# Designing a minibinder for an Orientia tsutsugamushi protein

The target is a phage integrase central domain-containing protein from Orientia tsutsugamushi, possibly a single domain of it.

Target sequence: MRNRIKERERKANDITFKELCYKYIEEYAKIYTINWQKDAARIYNYGKLLFLKKIREIKRNDIEQIFNDISQDGKYATANQFLVTLSSIFNKAIKWELIDRNPTLRIDINTKCKQEKDV

Starting minibinder: EEKYLSLEEALEVLEEIEEGDDADSDDILEALSFYANSKDPEKKKSALEILKRLLNLLLSDDDDEDYEEEFSDEEAIERLEFIFAFYKPQ

In silico complex, binder last:
């Protein structure tokens, strides 16, 4: 009996990344940011690979693979901005008590890339 | 009376956004959603061309000025539909 109740509560709180992104855009980005359309485009174009995953199953490495793929194309600022967007999404998920920690933490961003490597 | 921007007006707004102006993209997205579902194939084609330019603008960052991704019509529509879902009526 007790394990059934705990499992139902976990399932109720274990949403997919797509559901989290929808909540983020509706409840935060549209209300408090000017450029939420760029966030939405970025989320779909680069983040849809994560959409079907439960947010508690998303690991740092899953995010690093996407980040590295974008960076491999030479799109260093785009990769950094994707990471910033994801970090913001997961910080809201922490605030909403959907996850305990942000899986983007300790991912190294690209430095200012194509011109200023040694300044 | 016309509720949506014309495709020519939508193109003008896109060009303003491309130049870094603070043009409101809500009206362009509404027009694109309307014309991408049009039975008029010429208007649908024009809407999709504008949409692909808008998507590249939305996805490019300052350091990626030459960034251009080629979208199929289906890929562009998928991205429009995702974004426009957030404009749904209450």
């Amino acid at each position: 009996m007790r394990n059934r109740i705990k499992e139902r509560e976990r399932k109720a709180n274990d949403i997919t990344f797509k559901e989290l992104c929808y909540k983020y855009i509706e409840e935060y980005a549209k209300i408090y940011t000017i450029n939420w359309q760029k966030d939405a485009a970025r989320i779909y174009n680069y983040g849809k690979l994560l959409f079907l995953k439960k947010i508690r199953e998303i690991k740092r490495n899953d995010i690093e693979q996407i980040f590295n793929d974008i960076s491999q194309d030479g799109k260093y600022a785009t990769a950094n901005q994707f990471l910033v967007t994801l970090s913001s999404i997961f910080n809201k998920a922490i605030k909403w008590e959907l996850i305990d920690r942000n899986p983007t933490l300790r991912i190294d961003i690209n430095t200012k890339c194509k011109q200023e490597k040694d300044v | 009376e016309e509720k949506y921007l014309s495709l020519e007006e939508a193109l003008e707004v896109l060009e303003e956004i491309e130049e870094g102006d603070d043009a409101d993209s809500d009206d362009i997205l509404e027009a694109l959603s309307f014309y991408a579902n049009s039975k008029d194939p010429e208007k649908k084609k024009s809407a999709l061309e504008i949409l692909k330019r808008l998507l590249n603008l939305l996805l490019s960052d300052d350091d990626d000025e030459d960034y251009e991704e080629e979208f199929s019509d289906e890929e562009a529509i998928e991205r429009l539909e995702f974004i426009f879902a957030f404009y749904k009526p209450q």

All structures and outcomes here are computed predictions, and none has been checked by experiment.

## 1. How does L59Q/Y67R compare with the starting design?

It scores far below it. The binder's Leu59, in helix 3, packs against the target's Ala41 and Asn45, while Tyr67, in the following loop, hydrogen-bonds to target Tyr46 and rests on Lys75. The variant has no reliable pose. Glutamine may be too polar here, or arginine unwelcome beside a lysine.

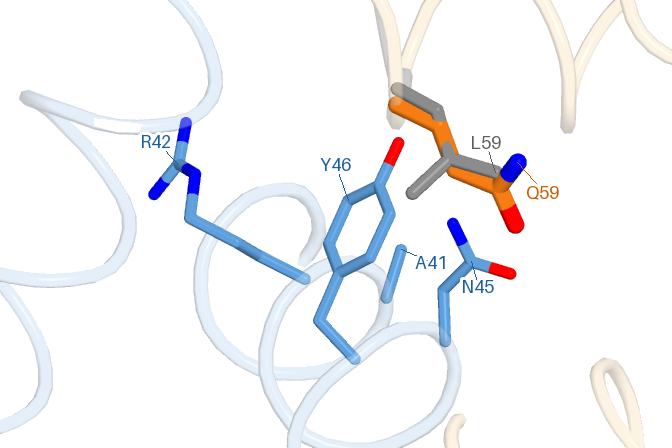
L59Q near target Ala41, Arg42, Asn45 and Tyr46, with the old side chain gray, the new one orange and target residues blue. Each close-up shows one of several predicted models, with close polar atoms joined by dashes; only those that persist from model to model count as bonds in the text.

## 2. What does L58Q/D64E do?

This variant also scores far below the start, with no dependable placement. In helix 3 of the binder, Leu58 lies against target Gln37, Lys38 and Ala41, and in the loop Asp64 hydrogen-bonds to target Thr78. A more polar side chain could spoil the first contact, and a longer acid could overshoot the second.

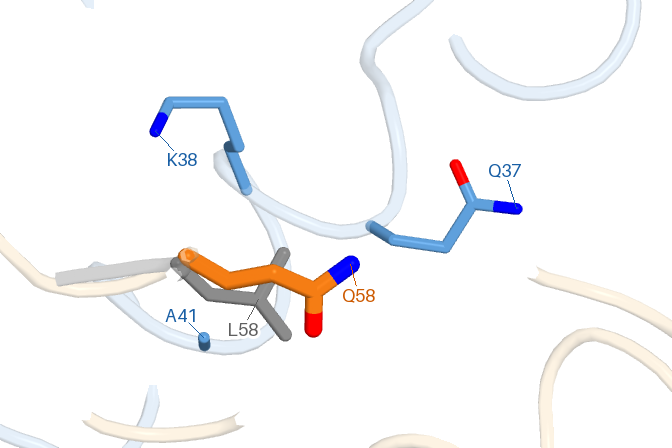
L58Q laid onto the earlier design's pose, near target Gln37, Lys38 and Ala41.

## 3. How does L58A/K88M fare?

It scores below the start. The binder's Ala58 keeps none of leucine's contacts, and the binder adopts a different pose. Position 88, in its tail, makes no lasting contact as lysine or methionine, so the lost bulk at 58 is the likelier cause.

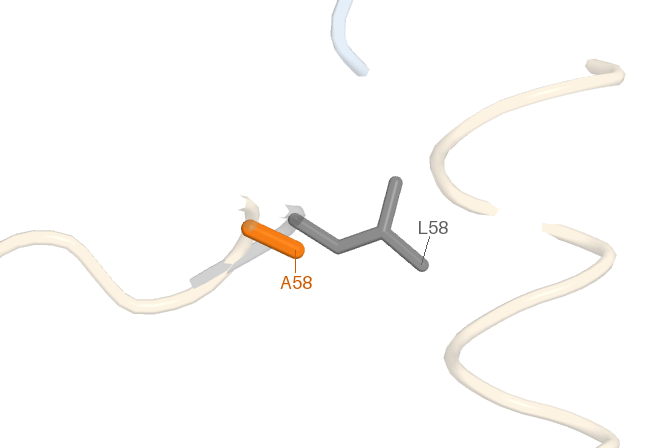
L58A with the old binder laid onto the new pose, and no target residue close enough to draw.

## 4. What comes of D64I/E78A?

The variant scores far below the start, and its pose is uncertain. Isoleucine cannot make the side-chain hydrogen bond that the binder's Asp64 offers target Thr78. Alanine removes most of the binder's Glu78, which lies along target Tyr44 from helix 4. Either loss could matter.

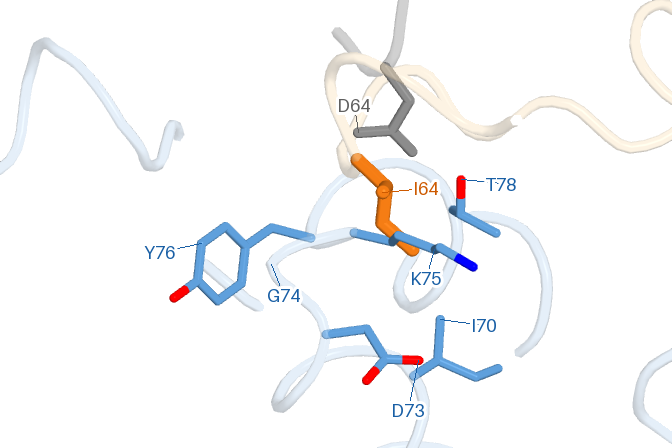
D64I laid onto the earlier design's pose, near target Gly74, Lys75, Tyr76 and Thr78.

## 5. What is the effect of D63E/R79K?

Against the starting design, it scores far below. The binder's loop residue Asp63 touches target Ala77. Its Arg79, in helix 4, packs on target Tyr44 and hydrogen-bonds to Asn45, but sits near the like-charged Lys48. Lysine keeps that charge while offering fewer hydrogen-bonding groups, a possible reason why no convincing pose emerges.

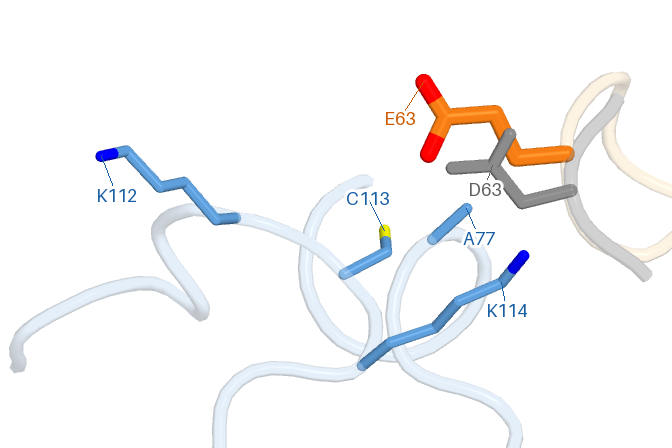
D63E near target Ala77, Lys112, Cys113 and Lys114.

## 6. Where does E78H/R79Y land?

It scores far below the start. These helix 4 neighbors both lie against target Tyr44, and both become rings. Tyrosine removes the positive charge near target Lys48, but the rings may be too bulky here. Without a trustworthy pose, that remains a guess.

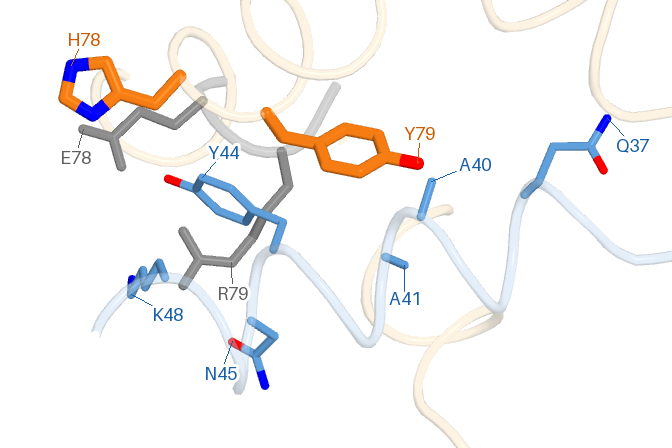
R79Y and E78H near target Ala41, Tyr44, Asn45 and Lys48.

## 7. What about D63S/R79K?

Again the variant scores far below the start and cannot be placed reliably. The binder's position 63, beside target Ala77, is now small and neutral, yet the result matches variant 5. Suspicion falls on the shared Lys79, although both variants also give up Asp63.

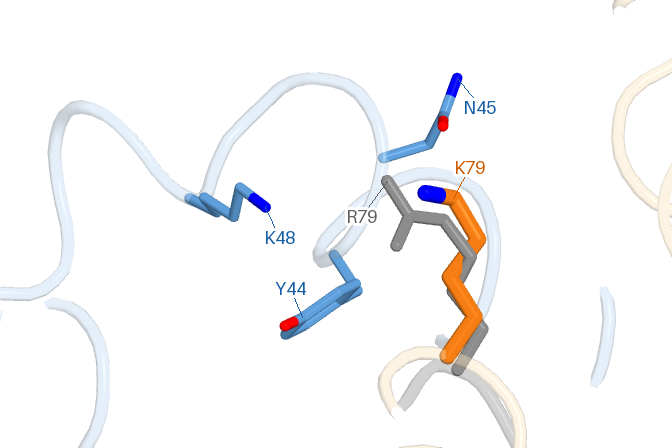
R79K near target Tyr44, Asn45 and Lys48.

## 8. How does D61Y/F86E turn out?

This pair scores far below the start, with no credible pose. The binder's loop residue Asp61 forms a salt bridge with target Arg42 and hydrogen-bonds to Thr78. Its Phe86, in helix 4, nestles among target Tyr22, Ile25, Glu26, Lys30 and Trp36. Putting an acid into that largely nonpolar site, beside a glutamate, is probably costly, and tyrosine cannot form the salt bridge.

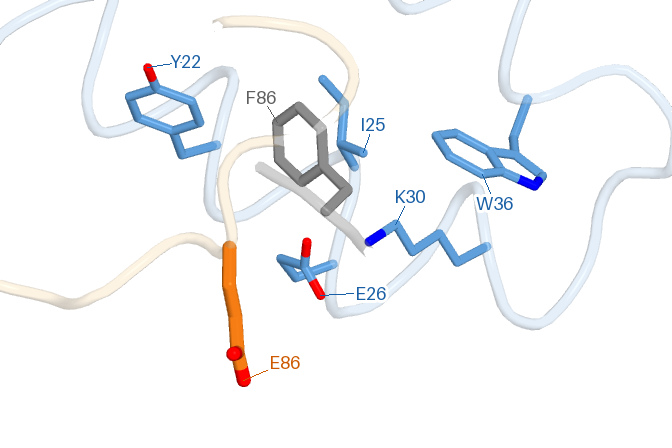
F86E near target Tyr22, Ile25, Glu26, Lys30 and Trp36.

## 9. What happens with S25I/R79I?

The variant scores above the start and becomes the best design so far. In binder helix 2, Ile25 packs against target Gln37, which serine only grazed. The binder's Ile79 gives up the hydrogen bond to target Asn45 but lies against Ala41, Tyr44 and Asn45, with no charge to repel Lys48. A compact nonpolar side chain seems to suit this spot where lysine and tyrosine may not, though either replacement could supply the gain. Binder Asp64 also gains a hydrogen bond to the backbone of target Ala77.

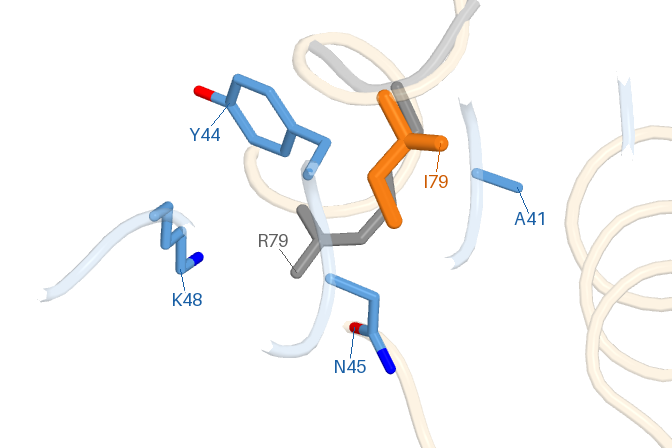
R79I near target Ala41, Tyr44, Asn45 and Lys48.

## 10. How does L59G/F82I compare?

It scores far below the best design so far, and its placement is unresolved. Glycine strips away the binder's Leu59 side chain and may loosen helix 3. Its Phe82, in helix 4, fills a pocket lined by target Tyr22, Ile25, Ala40, Ile43, Tyr44 and Phe51, which isoleucine probably cannot span.

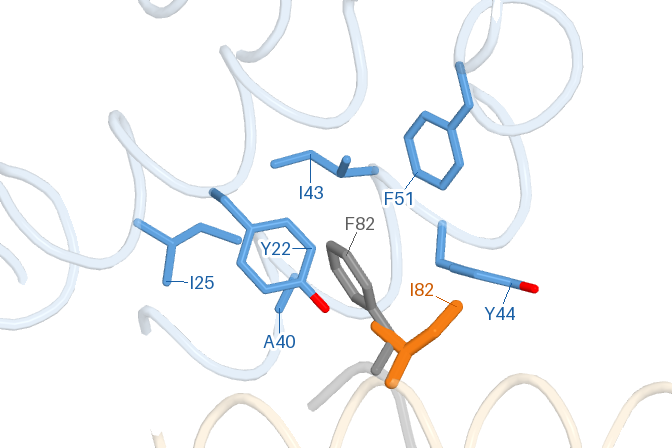
F82I laid onto the earlier design's pose, near target Tyr22, Ile25, Ala40, Ile43, Tyr44 and Phe51.

## 11. What does D61K/F71M do?

It scores about level with the best design so far and is not kept. By now the binder's Asp61 only rests on target Ala77, without its earlier salt bridge, and lysine does the same. Its loop residue Phe71 merely brushes target Asn45, so little is lost when methionine makes no lasting contact. Charge at 61 appears unimportant in this pose.

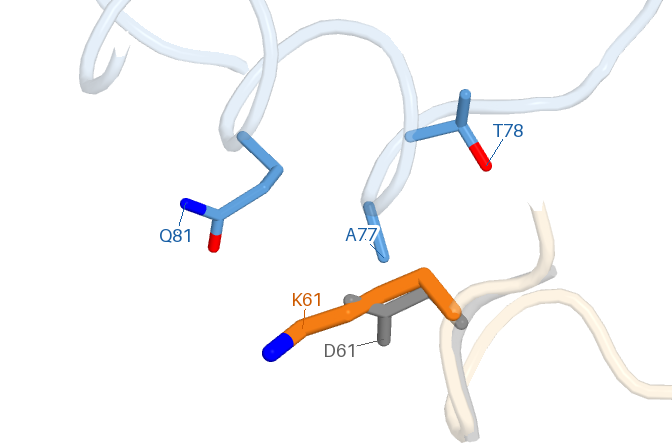
D61K near target Ala77, Thr78 and Gln81.

## 12. What follows from F86M/Y87L?

The variant scores below the best design so far. In binder helix 4, Met86 still reaches target Tyr22, Ile25 and Trp36 but no longer packs on Glu26 or Lys30. Leu87 stays against target Trp36, yet lacks the hydroxyl for a hydrogen bond to Gln37. Both rings seem to provide something that their nonpolar substitutes cannot.

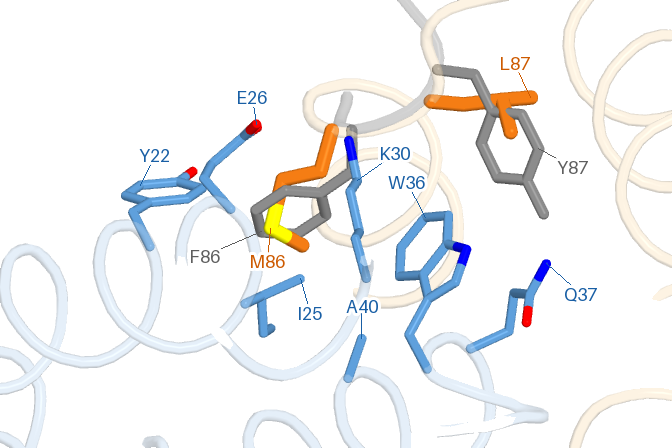
F86M and Y87L near target Tyr22, Ile25, Glu26, Lys30, Trp36 and Gln37.

## 13. How does D64W/F82I fare?

Far below the best design so far is where it scores, with no reliable pose. Bulky tryptophan replaces the binder's Asp64, which hydrogen-bonds to the target backbone at Ala77 and Thr78, and isoleucine again replaces the pocket-filling Phe82. Every variant changing either position has fared badly, though neither replacement is tested alone.

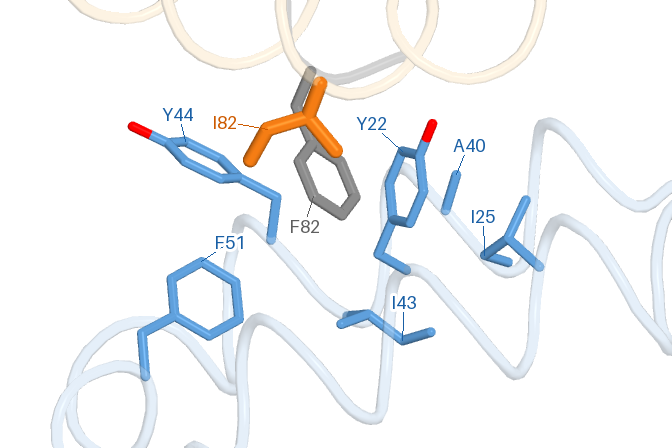
F82I near target Tyr22, Ile25, Ala40, Ile43, Tyr44 and Phe51.

## 14. What is the result of L59I/Y67A?

It scores above the best design so far and takes its place. The binder's Ile59 keeps target Ala41 and Asn45, reaches Tyr46, and trades packing on Arg42 for a backbone hydrogen bond. Its Ala67 still touches target Lys75 but loses the hydrogen bond to Tyr46. Binder Asp61 gains contact with target Thr78, while Glu69 loses its hydrogen bond to Asn45. The loop may settle better with a smaller residue at 67, but the credit cannot be divided.

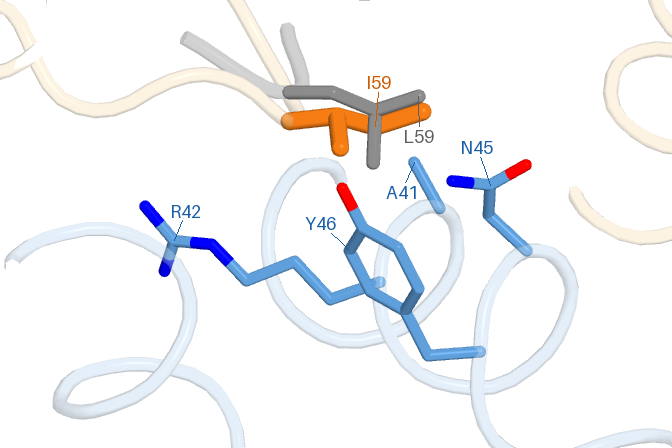
L59I near target Ala41, Arg42, Asn45 and Tyr46.

## 15. Where does L58F/I59L stand?

This variant scores roughly even with the best design so far, which stays. The binder's Phe58 adds target Gln37 to leucine's contacts with Lys38 and Ala41. Restoring Leu59 loses the contact with target Tyr46, and binder Asp61 lets go of Thr78. These effects may cancel, or both helix 3 positions may simply tolerate more than one large nonpolar side chain.

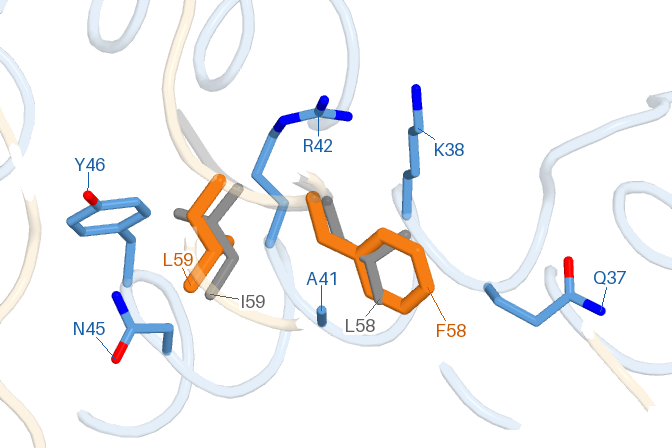
I59L and L58F near target Gln37, Lys38, Ala41, Arg42, Asn45 and Tyr46.

## 16. What comes of S60F/A85D?

The pair scores above the best design so far and is carried forward. In the binder's loop, Ser60 only skims target Thr78, whereas Phe60 lies against Lys75, whose long carbon chain can support a ring. In helix 4, Ala85 has no regular partner, but Asp85 touches and hydrogen-bonds to target Tyr22. Together these additions apparently outweigh binder Glu69's lost contacts with target Tyr46 and Lys75.

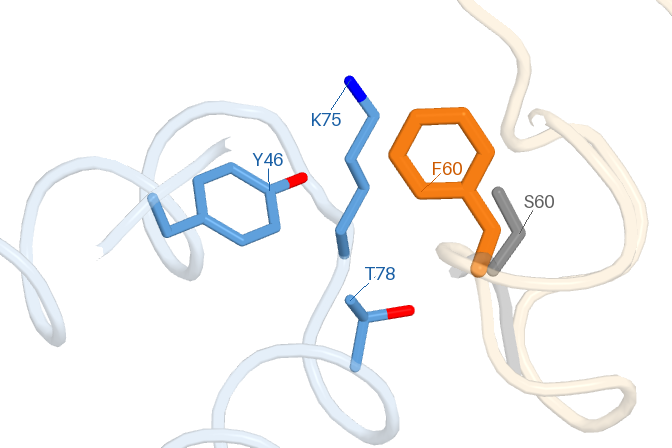
S60F near target Tyr46, Lys75 and Thr78.

## 17. What happens with F86N/Y87K?

It scores below the best design so far. The binder's Asn86 keeps the backbone hydrogen bond to target Lys30 but, like methionine, stops packing on Glu26 and Lys30. Lys87 touches target Trp36 without bonding to Gln37. These polar replacements lose the same contacts as the nonpolar ones in variant 12, suggesting that the rings' shape and reach matter.

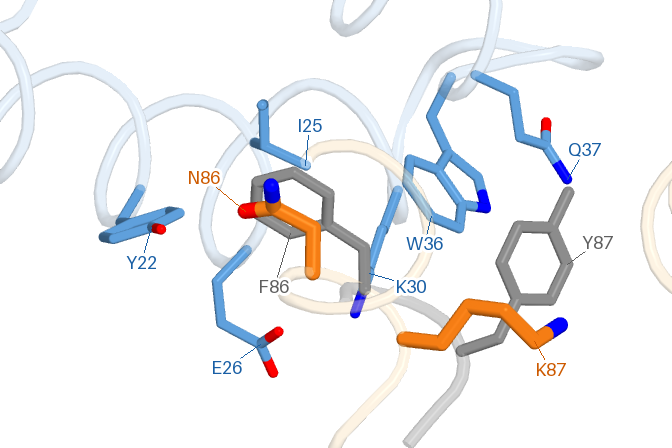
F86N and Y87K near target Tyr22, Ile25, Glu26, Lys30, Trp36 and Gln37.

## 18. How does L58M/F86M turn out?

The variant scores below the best design so far. The binder's Met58 gains target Gln37 and a backbone hydrogen bond to Arg42, but leaves Ala41, and Ile59 loses its own bond to Arg42. Met86 again fails to pack on target Glu26 and Lys30. With Tyr87 intact this time, the case for Phe86 grows, though Met58 may share the blame.

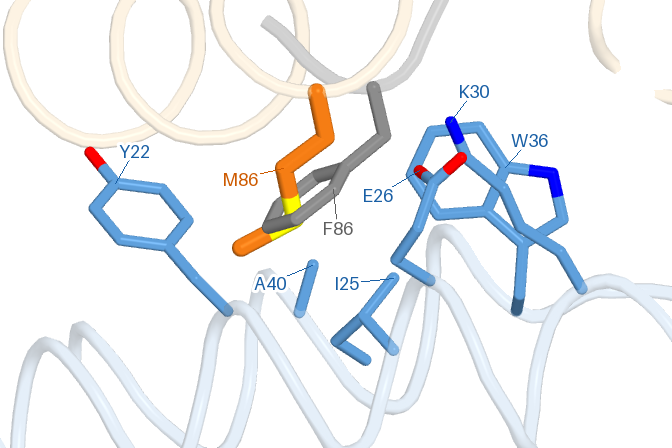
F86M near target Tyr22, Ile25, Glu26, Lys30, Trp36 and Ala40.

## 19. What is the effect of D61G/F71M?

It scores below the best design so far. The binder's Gly61 keeps the backbone hydrogen bond to target Thr78 but no longer touches Ala77, and binder Leu58 and Ile83 both slip off target Ala41. Met71 again has no lasting contact. Since F71M was tolerated alongside Lys61, albeit in an earlier design, glycine is the likelier cause, perhaps by making the loop too flexible.

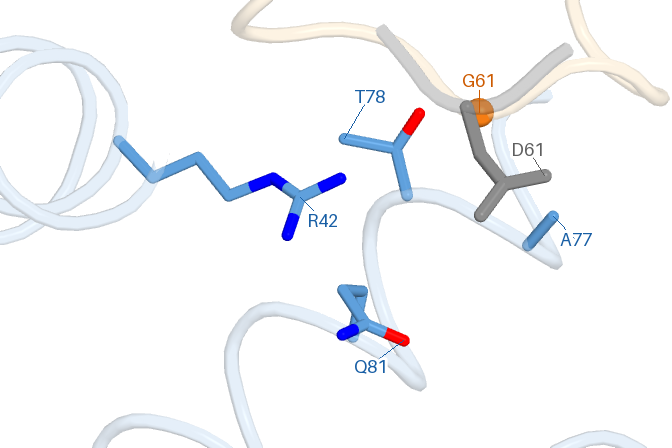
D61G near target Arg42, Ala77, Thr78 and Gln81.

## The final design and what the target wants

The best design overall is variant 16, which carries S25I/L59I/S60F/Y67A/R79I/A85D. It scores far above the start, and its interface is predicted with confidence.

Final sequence: EEKYLSLEEALEVLEEIEEGDDADIDDILEALSFYANSKDPEKKKSALEILKRLLNLLIFDDDDEDAEEEFSDEEAIEILEFIFDFYKPQ

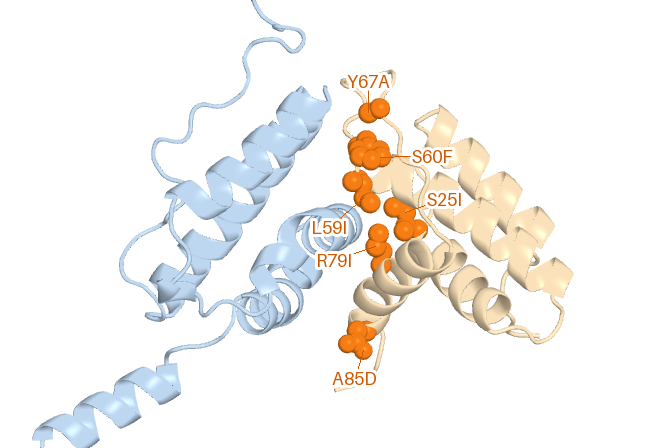
The whole final complex, with the target pale blue, the binder pale orange and side chains that differ from the start as orange spheres.

The predictions favor an aromatic core on binder helix 4. Phe82 fills the pocket around target Ile25, Ile43, Tyr44 and Phe51, Phe86 fits between Tyr22, Lys30 and Trp36, and Tyr87 meets Trp36 and Gln37. Binder Ile79 and Ile83 add compact nonpolar packing around target Ala41. At the edge, the binder's Glu78 pairs with target Lys48 and its Asp85 hydrogen-bonds to Tyr22.

On binder helix 3, the predictions favor large nonpolar side chains at 58 and 59, facing the target helix from Lys38 to Tyr46. In the following loop they favor Asp64 against the backbone of target Tyr76 to Thr78, Phe60 and a small Ala67 beside Lys75, and a side chain of either charge at 61. From helix 2, binder Ile25 and Asp26 engage target Gln37.

The changes to avoid appear to be removing the rings at 82, 86 or 87, replacing Asp64, putting small or polar residues at 58 or 59, and using glycine at 61 or lysine at 79. Because replacements always come in pairs, each of these preferences is an inference about the modelled interface.